# Side chains at the interface of a minibinder and a DUF4357 protein

The starting design was a minibinder of 69 residues, with two helices and a short N-terminal loop, modelled against a DUF4357 domain-containing protein from Bacilli.

Target sequence: MGTLGHKVFENLTEVKTQIEKPETSYNEDKLLLYLKRKSRKSGITIEATCKQTNEGFVVLKGSHIETIDSESIPSGIKDIRKKSQVDVNGILQEDVLFRSPSYAAAFVVGGHANGLTEWKAENGKTLKEIEHIHESTE

Starting binder sequence: SDEDELSEAEYELLPIYYDIKRIIRRIRDALVARASGEEAARINRIYRRIMRILWRIYYRIRRAIKALQ

Folding the sequences together gives this model.
């Protein structure tokens, strides 16, 4: 495992890490989604930001993360929350990538959540509305 | 009010749906990068139609899963 092998693996890892960063290649350069709600468990207002990118939904550093898991928390999200770097005030210290908006929302709120309705753009439209998903109810 | 409380199975379907969307978007991006303005517009119209079809498939599968619960 010499220096050359280490560099090759670092390059592959760096590419994946860069790919996990927010991208502007879909419809909006700076499309940000916001989640805000008051926690009954901790009494704080949870405010989080994520970006939809070509790699998934990235919950951004600086987001408030609920500190108390609910009984309904999805099985894998509990583990991810335990591994994530969240400070004593519940502030996320590094971006975290999720494959779905519901995983991203569940990560933030510490419980089951429907990300299609919980994440909203700055203009107040839900993710469901932004993606014109309402057309499926015809 | 839409009560879209997701069961565990429906909850795991959503990431698969988004994985497929991202693959199709990457294909669209590659095609548009090599296209003229009118050709790119046609590619984007087809892309939007595919996205609507994909949502309908996902939604019907989700409803079927819910009906089995």
């Amino acid at each position: 495992m010499g220096t050359l092998g280490h560099k090759v693996f670092e390059n592959l890892t760096e590419v994946k890490t860069q790919i996990e960063k927010p991208e502007t290649s879909y419809n909006e350069d700076k499309l940000l989604l916001y989640l805000k709600r008051k926690s009954r468990k901790s009494g704080i207002t949870i405010e989080a930001t994520c970006k939809q990118t070509n790699e998934g939904f990235v919950v951004l550093k600086g987001s408030h993360i609920e500190t108390i898991d609910s009984e309904s928390i999805p099985s894998g999200i509990k583990d991810i929350r335990k591994k994530s770097q969240v400070d004593v005030n519940g502030i996320l210290q590094e971006d975290v990538l999720f494959r779905s908006p519901s995983y991203a929302a569940a990560f933030v709120v510490g419980g089951h959540a429907n990300g299609l309705t919980e994440w909203k753009a700055e203009n107040g439209k839900t993710l469901k509305e932004i993606e014109h998903i309402h057309e499926s109810t015809e | 009010s839409d009560e879209d409380e997701l069961s565990e199975a429906e909850y795991e379907l959503l990431p698969i749906y988004y994985d497929i969307k991202r693959i199709i978007r990457r294909i669209r991006d590659a095609l548009v990068a090599r296209a003229s303005g009118e050709e790119a517009a046609r590619i984007n119209r087809i892309y939007r139609r595919i996205m609507r079809i994909l949502w309908r498939i996902y939604y019907r599968i989700r409803r079927a899963i819910k009906a089995l619960q």

Helix 1 supplied most of the interface. Its Tyr11, Leu14, Pro15 and Tyr18 lay along the target's stretch from Arg99 to Tyr103, while its Asp19 and Lys21 formed salt bridges with the target's Arg99 and Glu131, respectively. The binder's loop ran past the target's His112 and Asn114, and Trp55 of helix 2 rested against the target's Leu116 and Ile133.

All structures and binding outcomes here were computed from models of the complex, not measured. Each variant was built from and compared with the reference, the best design up to that point.

## 1. R22H

R22H ranked about level with the reference. In helix 1, Arg22 had lain along the target's Asn54 to Gly56 and hydrogen-bonded to the Arg99 backbone. With the binder slightly or substantially repositioned, histidine bonded instead to the target's Gln52 and Thr53 backbone and reached Phe57. One set of polar contacts apparently substituted for another, and the starting design remained the reference.

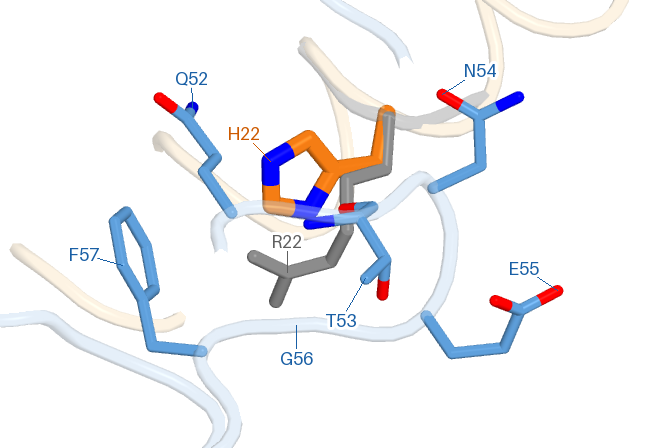
R22H beside target residues Gln52 to Phe57, with the old binder laid onto the new pose; in close-ups the old side chain is gray, the new one orange and the target blue. These views use one predicted model apiece and draw its polar contacts as dashes; some don't hold up in repeat predictions, and the text doesn't count them.

## 2. D4K/E12F

D4K/E12F left the ranking essentially unchanged and was not kept. The binder's Asp4 had hydrogen-bonded through backbone to the target's Asn114, and Glu12 had only grazed the target's Tyr103. Neither new side chain found a lasting partner. The binder moved, losing the bond from its Leu6 to the target's His112 while helix 2 gained contacts with the target's Glu135, which may have compensated.

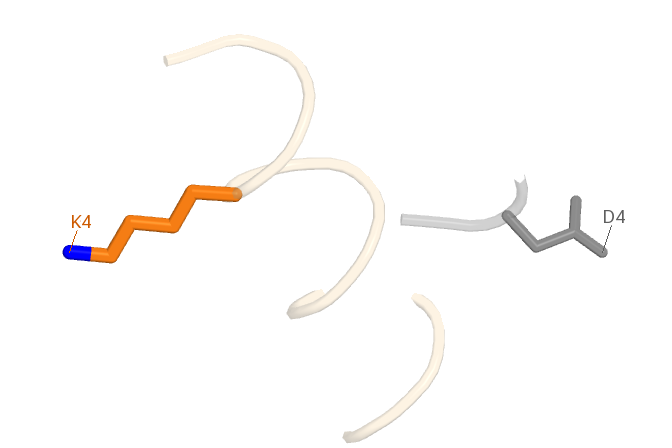
D4K, with the old binder laid onto the new pose and no target residue near enough to draw.

## 3. D2P/Y11M

The D2P/Y11M variant ranked lower and was dropped. Proline could not maintain the salt bridge from the binder's Asp2 to the target's Lys128. Met11 still touched the target's Ser102, Tyr103 and His112, but lacked the tyrosine's contact with Pro74 and its hydrogen bond to the Ser102 backbone. A flexible chain may cover this surface less well than a ring, though either replacement could have caused the decline.

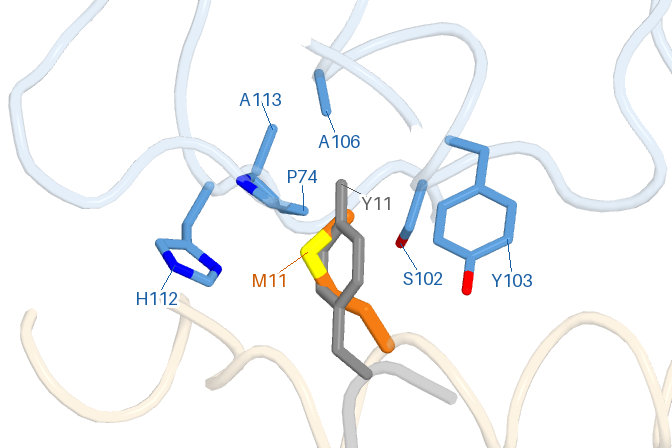
Y11M among target residues Pro74, Ser102, Tyr103, Ala106, His112 and Ala113.

## 4. D19E/W55L

D19E/W55L ranked below the reference and was set aside. Glutamate preserved the charge at binder position 19, yet the salt bridge to the target's Arg99 dwindled to a marginal contact. As the binder settled differently, Leu55 met the target's His132 and Glu135 in place of the hydrophobic Leu116 and Ile133. Both losses were plausible costs, and the pair could not separate them.

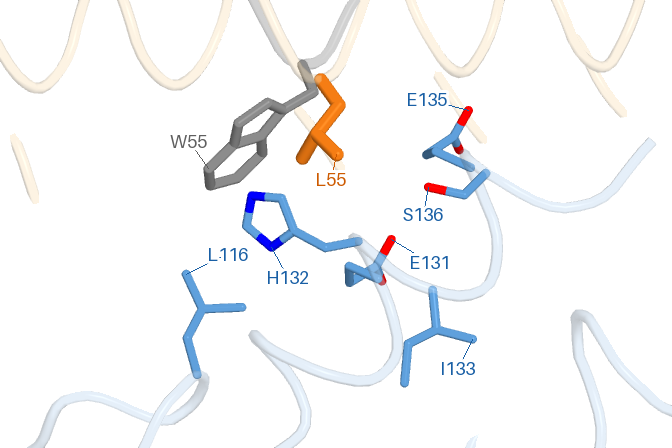
W55L near target residues Leu116, Glu131, His132, Ile133, Glu135 and Ser136.

## 5. E8Y

With E8Y, the ranking stayed about the same. Neither glutamate nor tyrosine at this early position in helix 1 held a consistent contact with the target, so the ring apparently had nothing to contribute. Glu8 was retained.

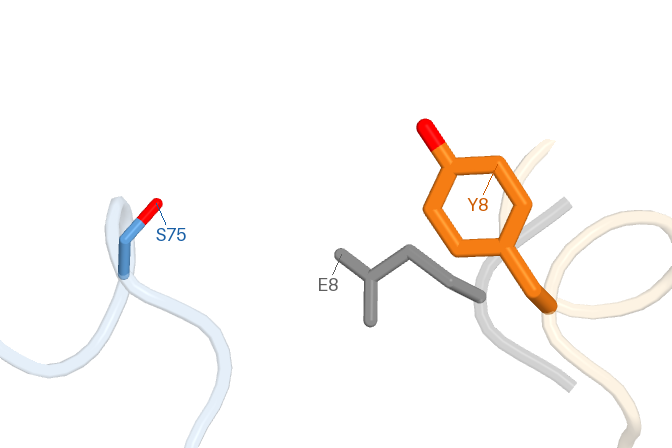
E8Y near the target's Ser75.

## 6. E5Y

E5Y ranked higher and became the reference. Glu5, in the binder's loop, had no regular partner, whereas tyrosine lay against the target's His112, whose ring offers a suitable surface for an aromatic neighbour. The binder's Glu8 also began touching the target's Pro74 and hydrogen-bonding to Ser75. These gains seemingly outweighed the loss of the bond from Tyr11 to the target's Ser102 and the salt bridge from Arg56 to the target's Glu138.

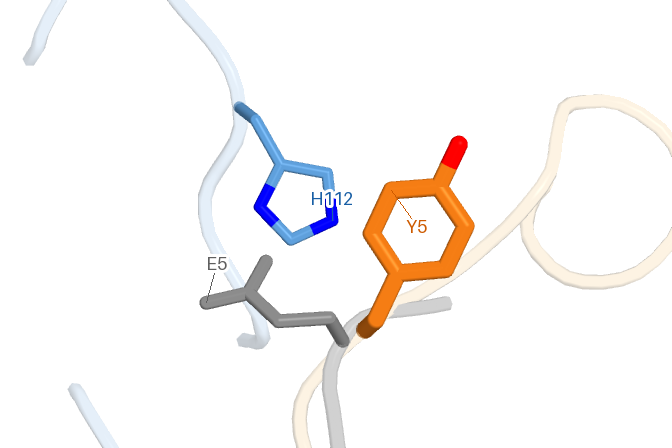
E5Y beside the target's His112.

## 7. Y47F

Y47F made no appreciable difference to the ranking. Removing the hydroxyl from this helix 2 residue ended its hydrogen bond to the target's Glu28 and left it without a persistent contact. That bond probably contributed little, as is common where water can substitute. The reference kept Tyr47.

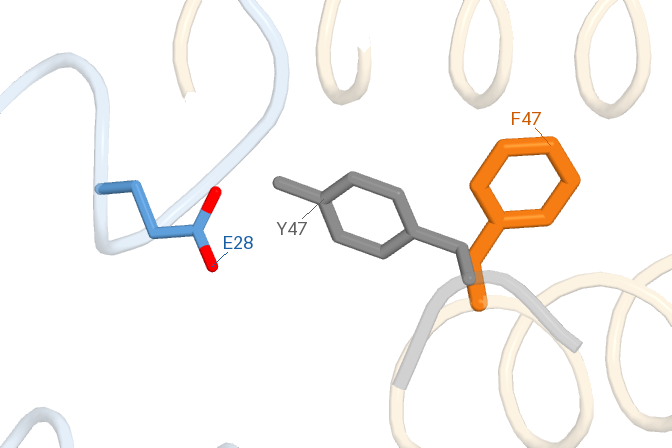
Y47F near the target's Glu28.

## 8. D19W

D19W ranked far lower and was discarded. The binder's Asp19 had paired with the target's Arg99, but the bulky, neutral tryptophan made no stable contact. Farther along the helix, Glu8 also let go of the target's Pro74 and Ser75. Together with variant 4, this suggested that a short acidic side chain suited position 19, where both charge and reach may matter.

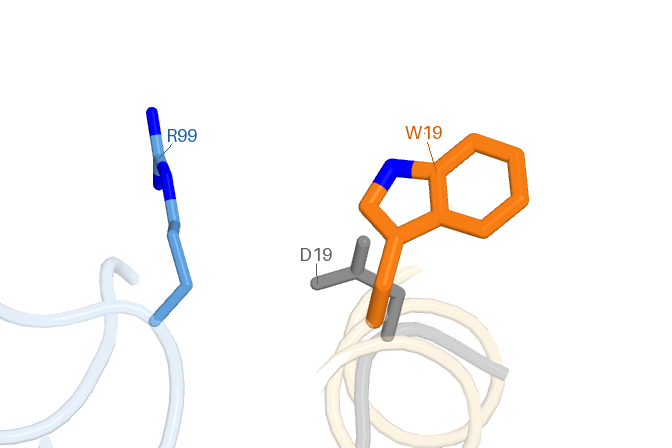
D19W beside the target's Arg99.

## 9. Y18N

Y18N fell far below the reference and was not carried forward. In the middle of helix 1, Tyr18 had fitted against the target's Phe57 and Pro101 while hydrogen-bonding to Glu131. The variant could not be placed reliably on the target, so its contacts were unknown. Asparagine was presumably too small and polar to cover the same surface.

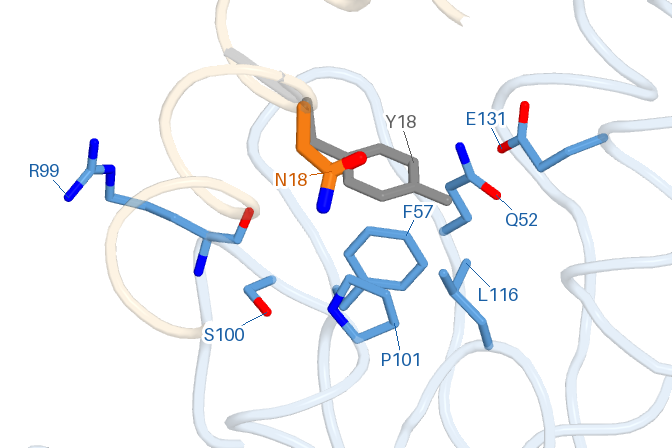
Y18N laid onto the earlier design's pose, among target residues including Phe57, Pro101, Leu116 and Glu131.

## 10. P15A

P15A ranked above the reference and replaced it. Alanine kept the proline's contacts with the target's Arg99 and Tyr103 but lost Ser100. Nearby, the binder's Glu12 gained a salt bridge to Arg99, and Tyr11 reached the target's Ala106. Proline lacks the amide hydrogen needed for regular helical bonding, so removing it may have let helix 1 sit more comfortably.

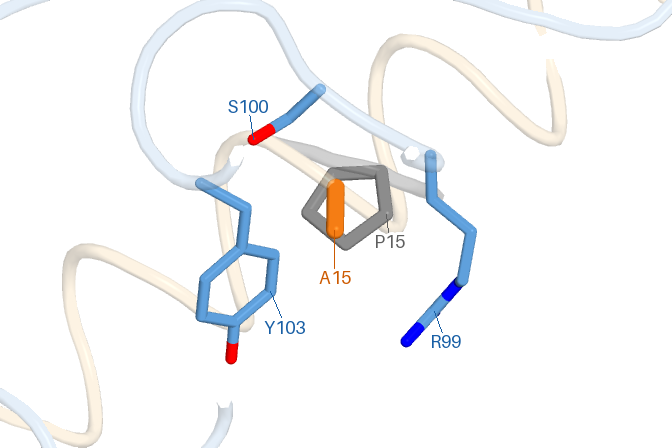
P15A beside the target's Arg99, Ser100 and Tyr103.

## 11. D4N/M51L

D4N/M51L ranked much like the reference, which stayed in place. The binder's Asp4 had by now lost its contact, and asparagine touched the target's Ala113 and hydrogen-bonded to Glu118. However, the binder's Leu6 slipped off the target's Asn114, and position 51 in helix 2 engaged the target with neither side chain. The new loop contacts brought no evident net benefit.

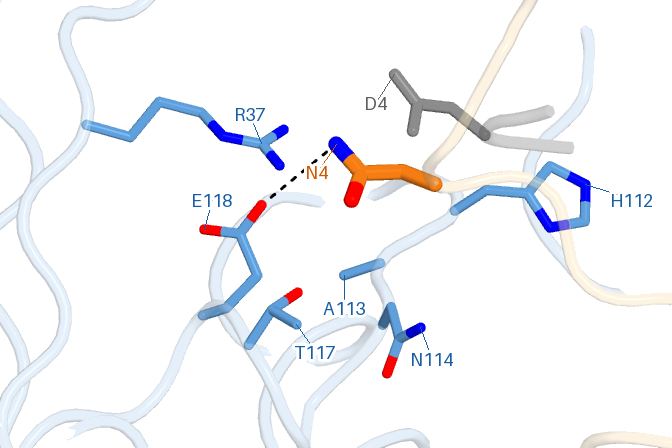
D4N near target residues including His112, Ala113, Asn114 and Glu118.

## 12. R25K

The ranking held roughly steady with R25K, and the replacement was not adopted. The binder's Arg25 had only skimmed the target's Glu28 and Gln52 to Asn54, and lysine merely brushed Asn54. Exchanging similar charges at such a loosely engaged position probably put little at stake.

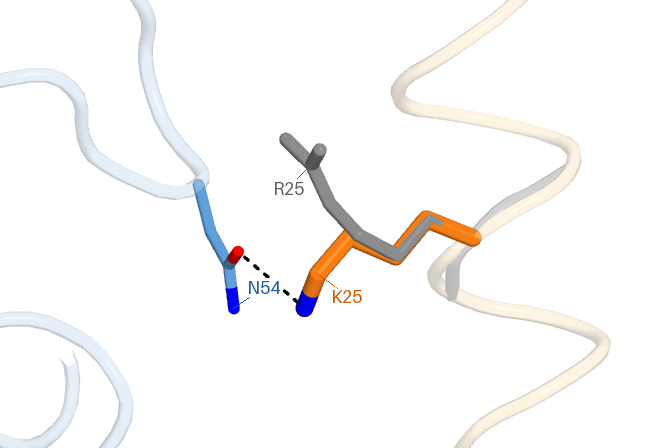
R25K near the target's Asn54, with the old binder laid onto the new pose.

## 13. A15K/K21Y

A15K/K21Y ranked much lower and was abandoned. No dependable placement emerged, leaving only the earlier contacts as a guide. Ala15 had faced the target's Arg99, which could repel a lysine, while tyrosine at binder position 21 could not reproduce the salt bridge to the target's Glu131. Either or both might have been responsible.

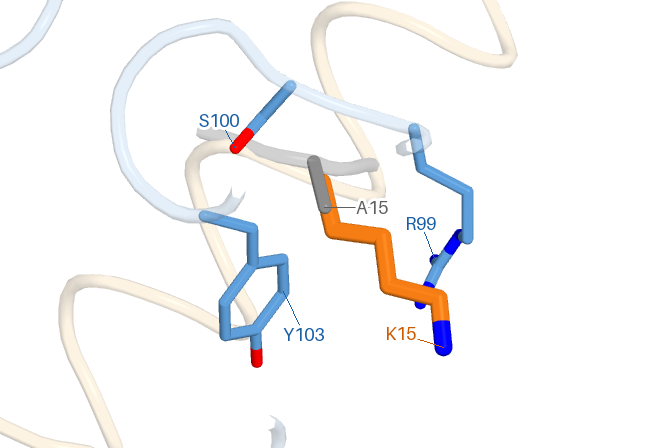
A15K laid onto the earlier design's pose, beside the target's Arg99, Ser100 and Tyr103.

## 14. E8N/L14Y

E8N/L14Y ranked lower, so neither replacement was kept. The binder's Asn8 preserved the hydrogen bonds to the target's Ser75 but lost the glutamate's packing against Pro74 and Ser75. Tyr14 still met the target's Leu116 but exchanged Pro101 for Ser102. A shorter chain at position 8 or a bulkier one at 14 may have loosened the fit.

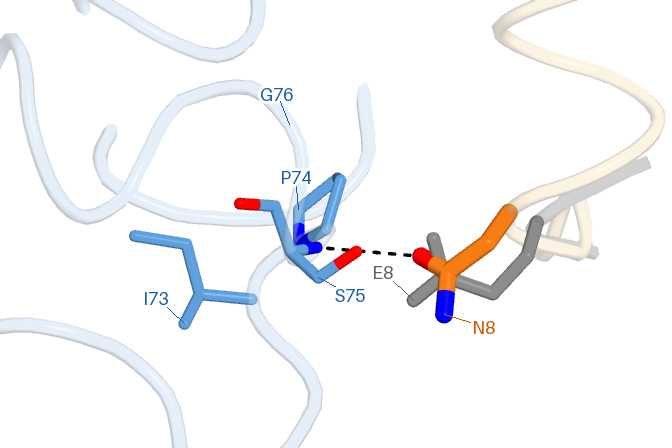
E8N beside target residues Ile73, Pro74, Ser75 and Gly76.

## 15. L14Q/A15E

L14Q/A15E ranked higher and became the reference. With the binder reseated, Gln14 gave up the leucine's contact with the target's Leu116, lay against Ser100 and Pro101, and hydrogen-bonded to both the backbone and side chain of Ser102. Glu15 touched the target's Arg99, Ser100 and Tyr103. Its charge may suit Arg99, although no salt bridge appeared between them and the one from the binder's Glu12 was lost. The binder's Lys21 also gained a salt bridge to the target's Glu135. A better polar match was a reasonable explanation, but neither replacement could be credited alone.

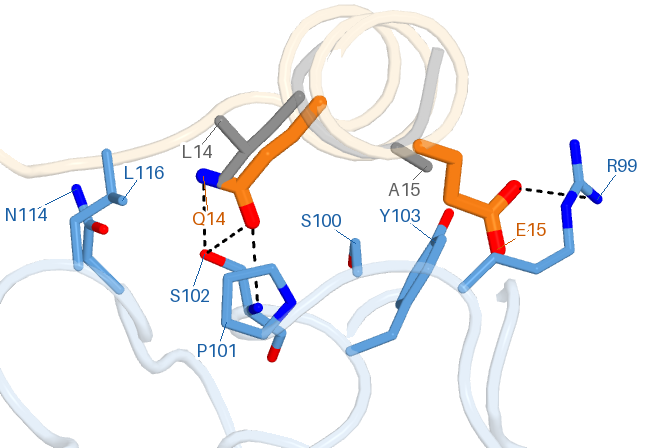
L14Q/A15E among target residues Arg99 to Tyr103, Asn114 and Leu116.

## 16. Y18L

Y18L ranked far below the reference and was rejected. The binder's Tyr18 had contacted the target's Phe57, Pro101 and Leu116 and hydrogen-bonded to Glu131. As with asparagine, the variant had no trustworthy placement. Hydrophobic character alone thus seemed insufficient, though whether the ring, the hydroxyl or both were needed remained open.

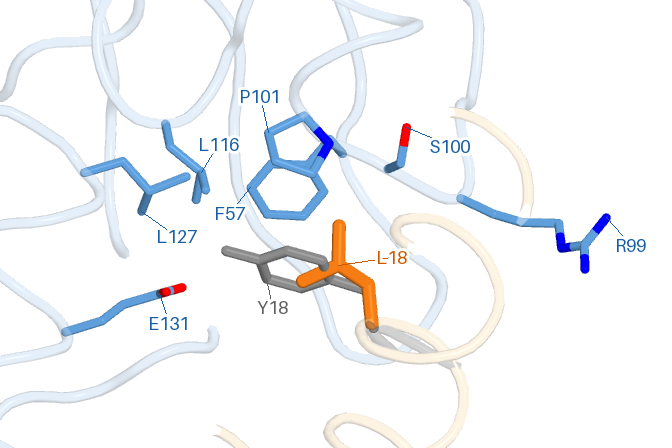
Y18L laid onto the earlier design's pose, among target residues including Phe57, Pro101, Leu116 and Glu131.

## The final design and the target's preferences

The best design was variant 15, which carried E5Y/L14Q/P15E relative to the start. It ranked far higher than the starting design, and its interface was predicted with confidence.

Final binder sequence: SDEDYLSEAEYELQEIYYDIKRIIRRIRDALVARASGEEAARINRIYRRIMRILWRIYYRIRRAIKALQ

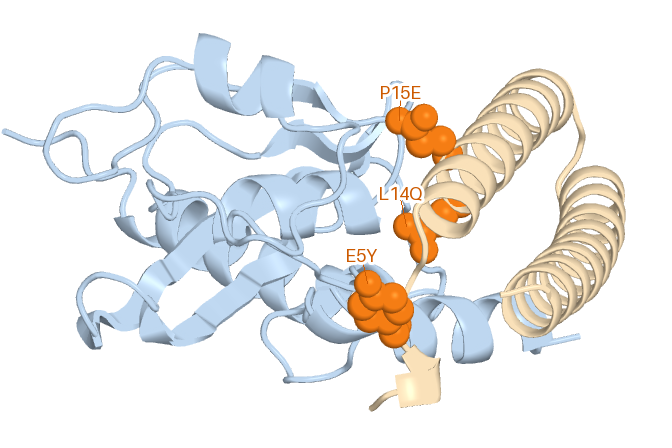
The final complex, with the target pale blue, the binder pale orange and side chains that differ from the start shown as orange spheres.

The predictions favored an interface carried by helix 1 across the target's Arg99 to Tyr103. The clearest preferences were for tyrosine at binder position 18, against the target's Phe57, Pro101 and Glu131, and aspartate at 19, paired with the target's Arg99. Tyrosine at binder position 5 helped by reaching the target's His112. Alanine was preferred to proline at 15, and glutamine at 14 with glutamate at 15 ranked higher still, with the glutamine bonding to the target's Ser102.

Paired replacements gave more tentative support for keeping the binder's Tyr11, Lys21 and Trp55, and Glu8 once it had engaged the target's Ser75. Positions 4, 12, 22, 25, 47 and 51 tolerated the replacements tried without gaining from them. The predictions argued against smaller, nonaromatic side chains at 18, a bulky neutral residue at 19, proline at 15 and, less certainly, a positive charge at 15 facing the target's Arg99.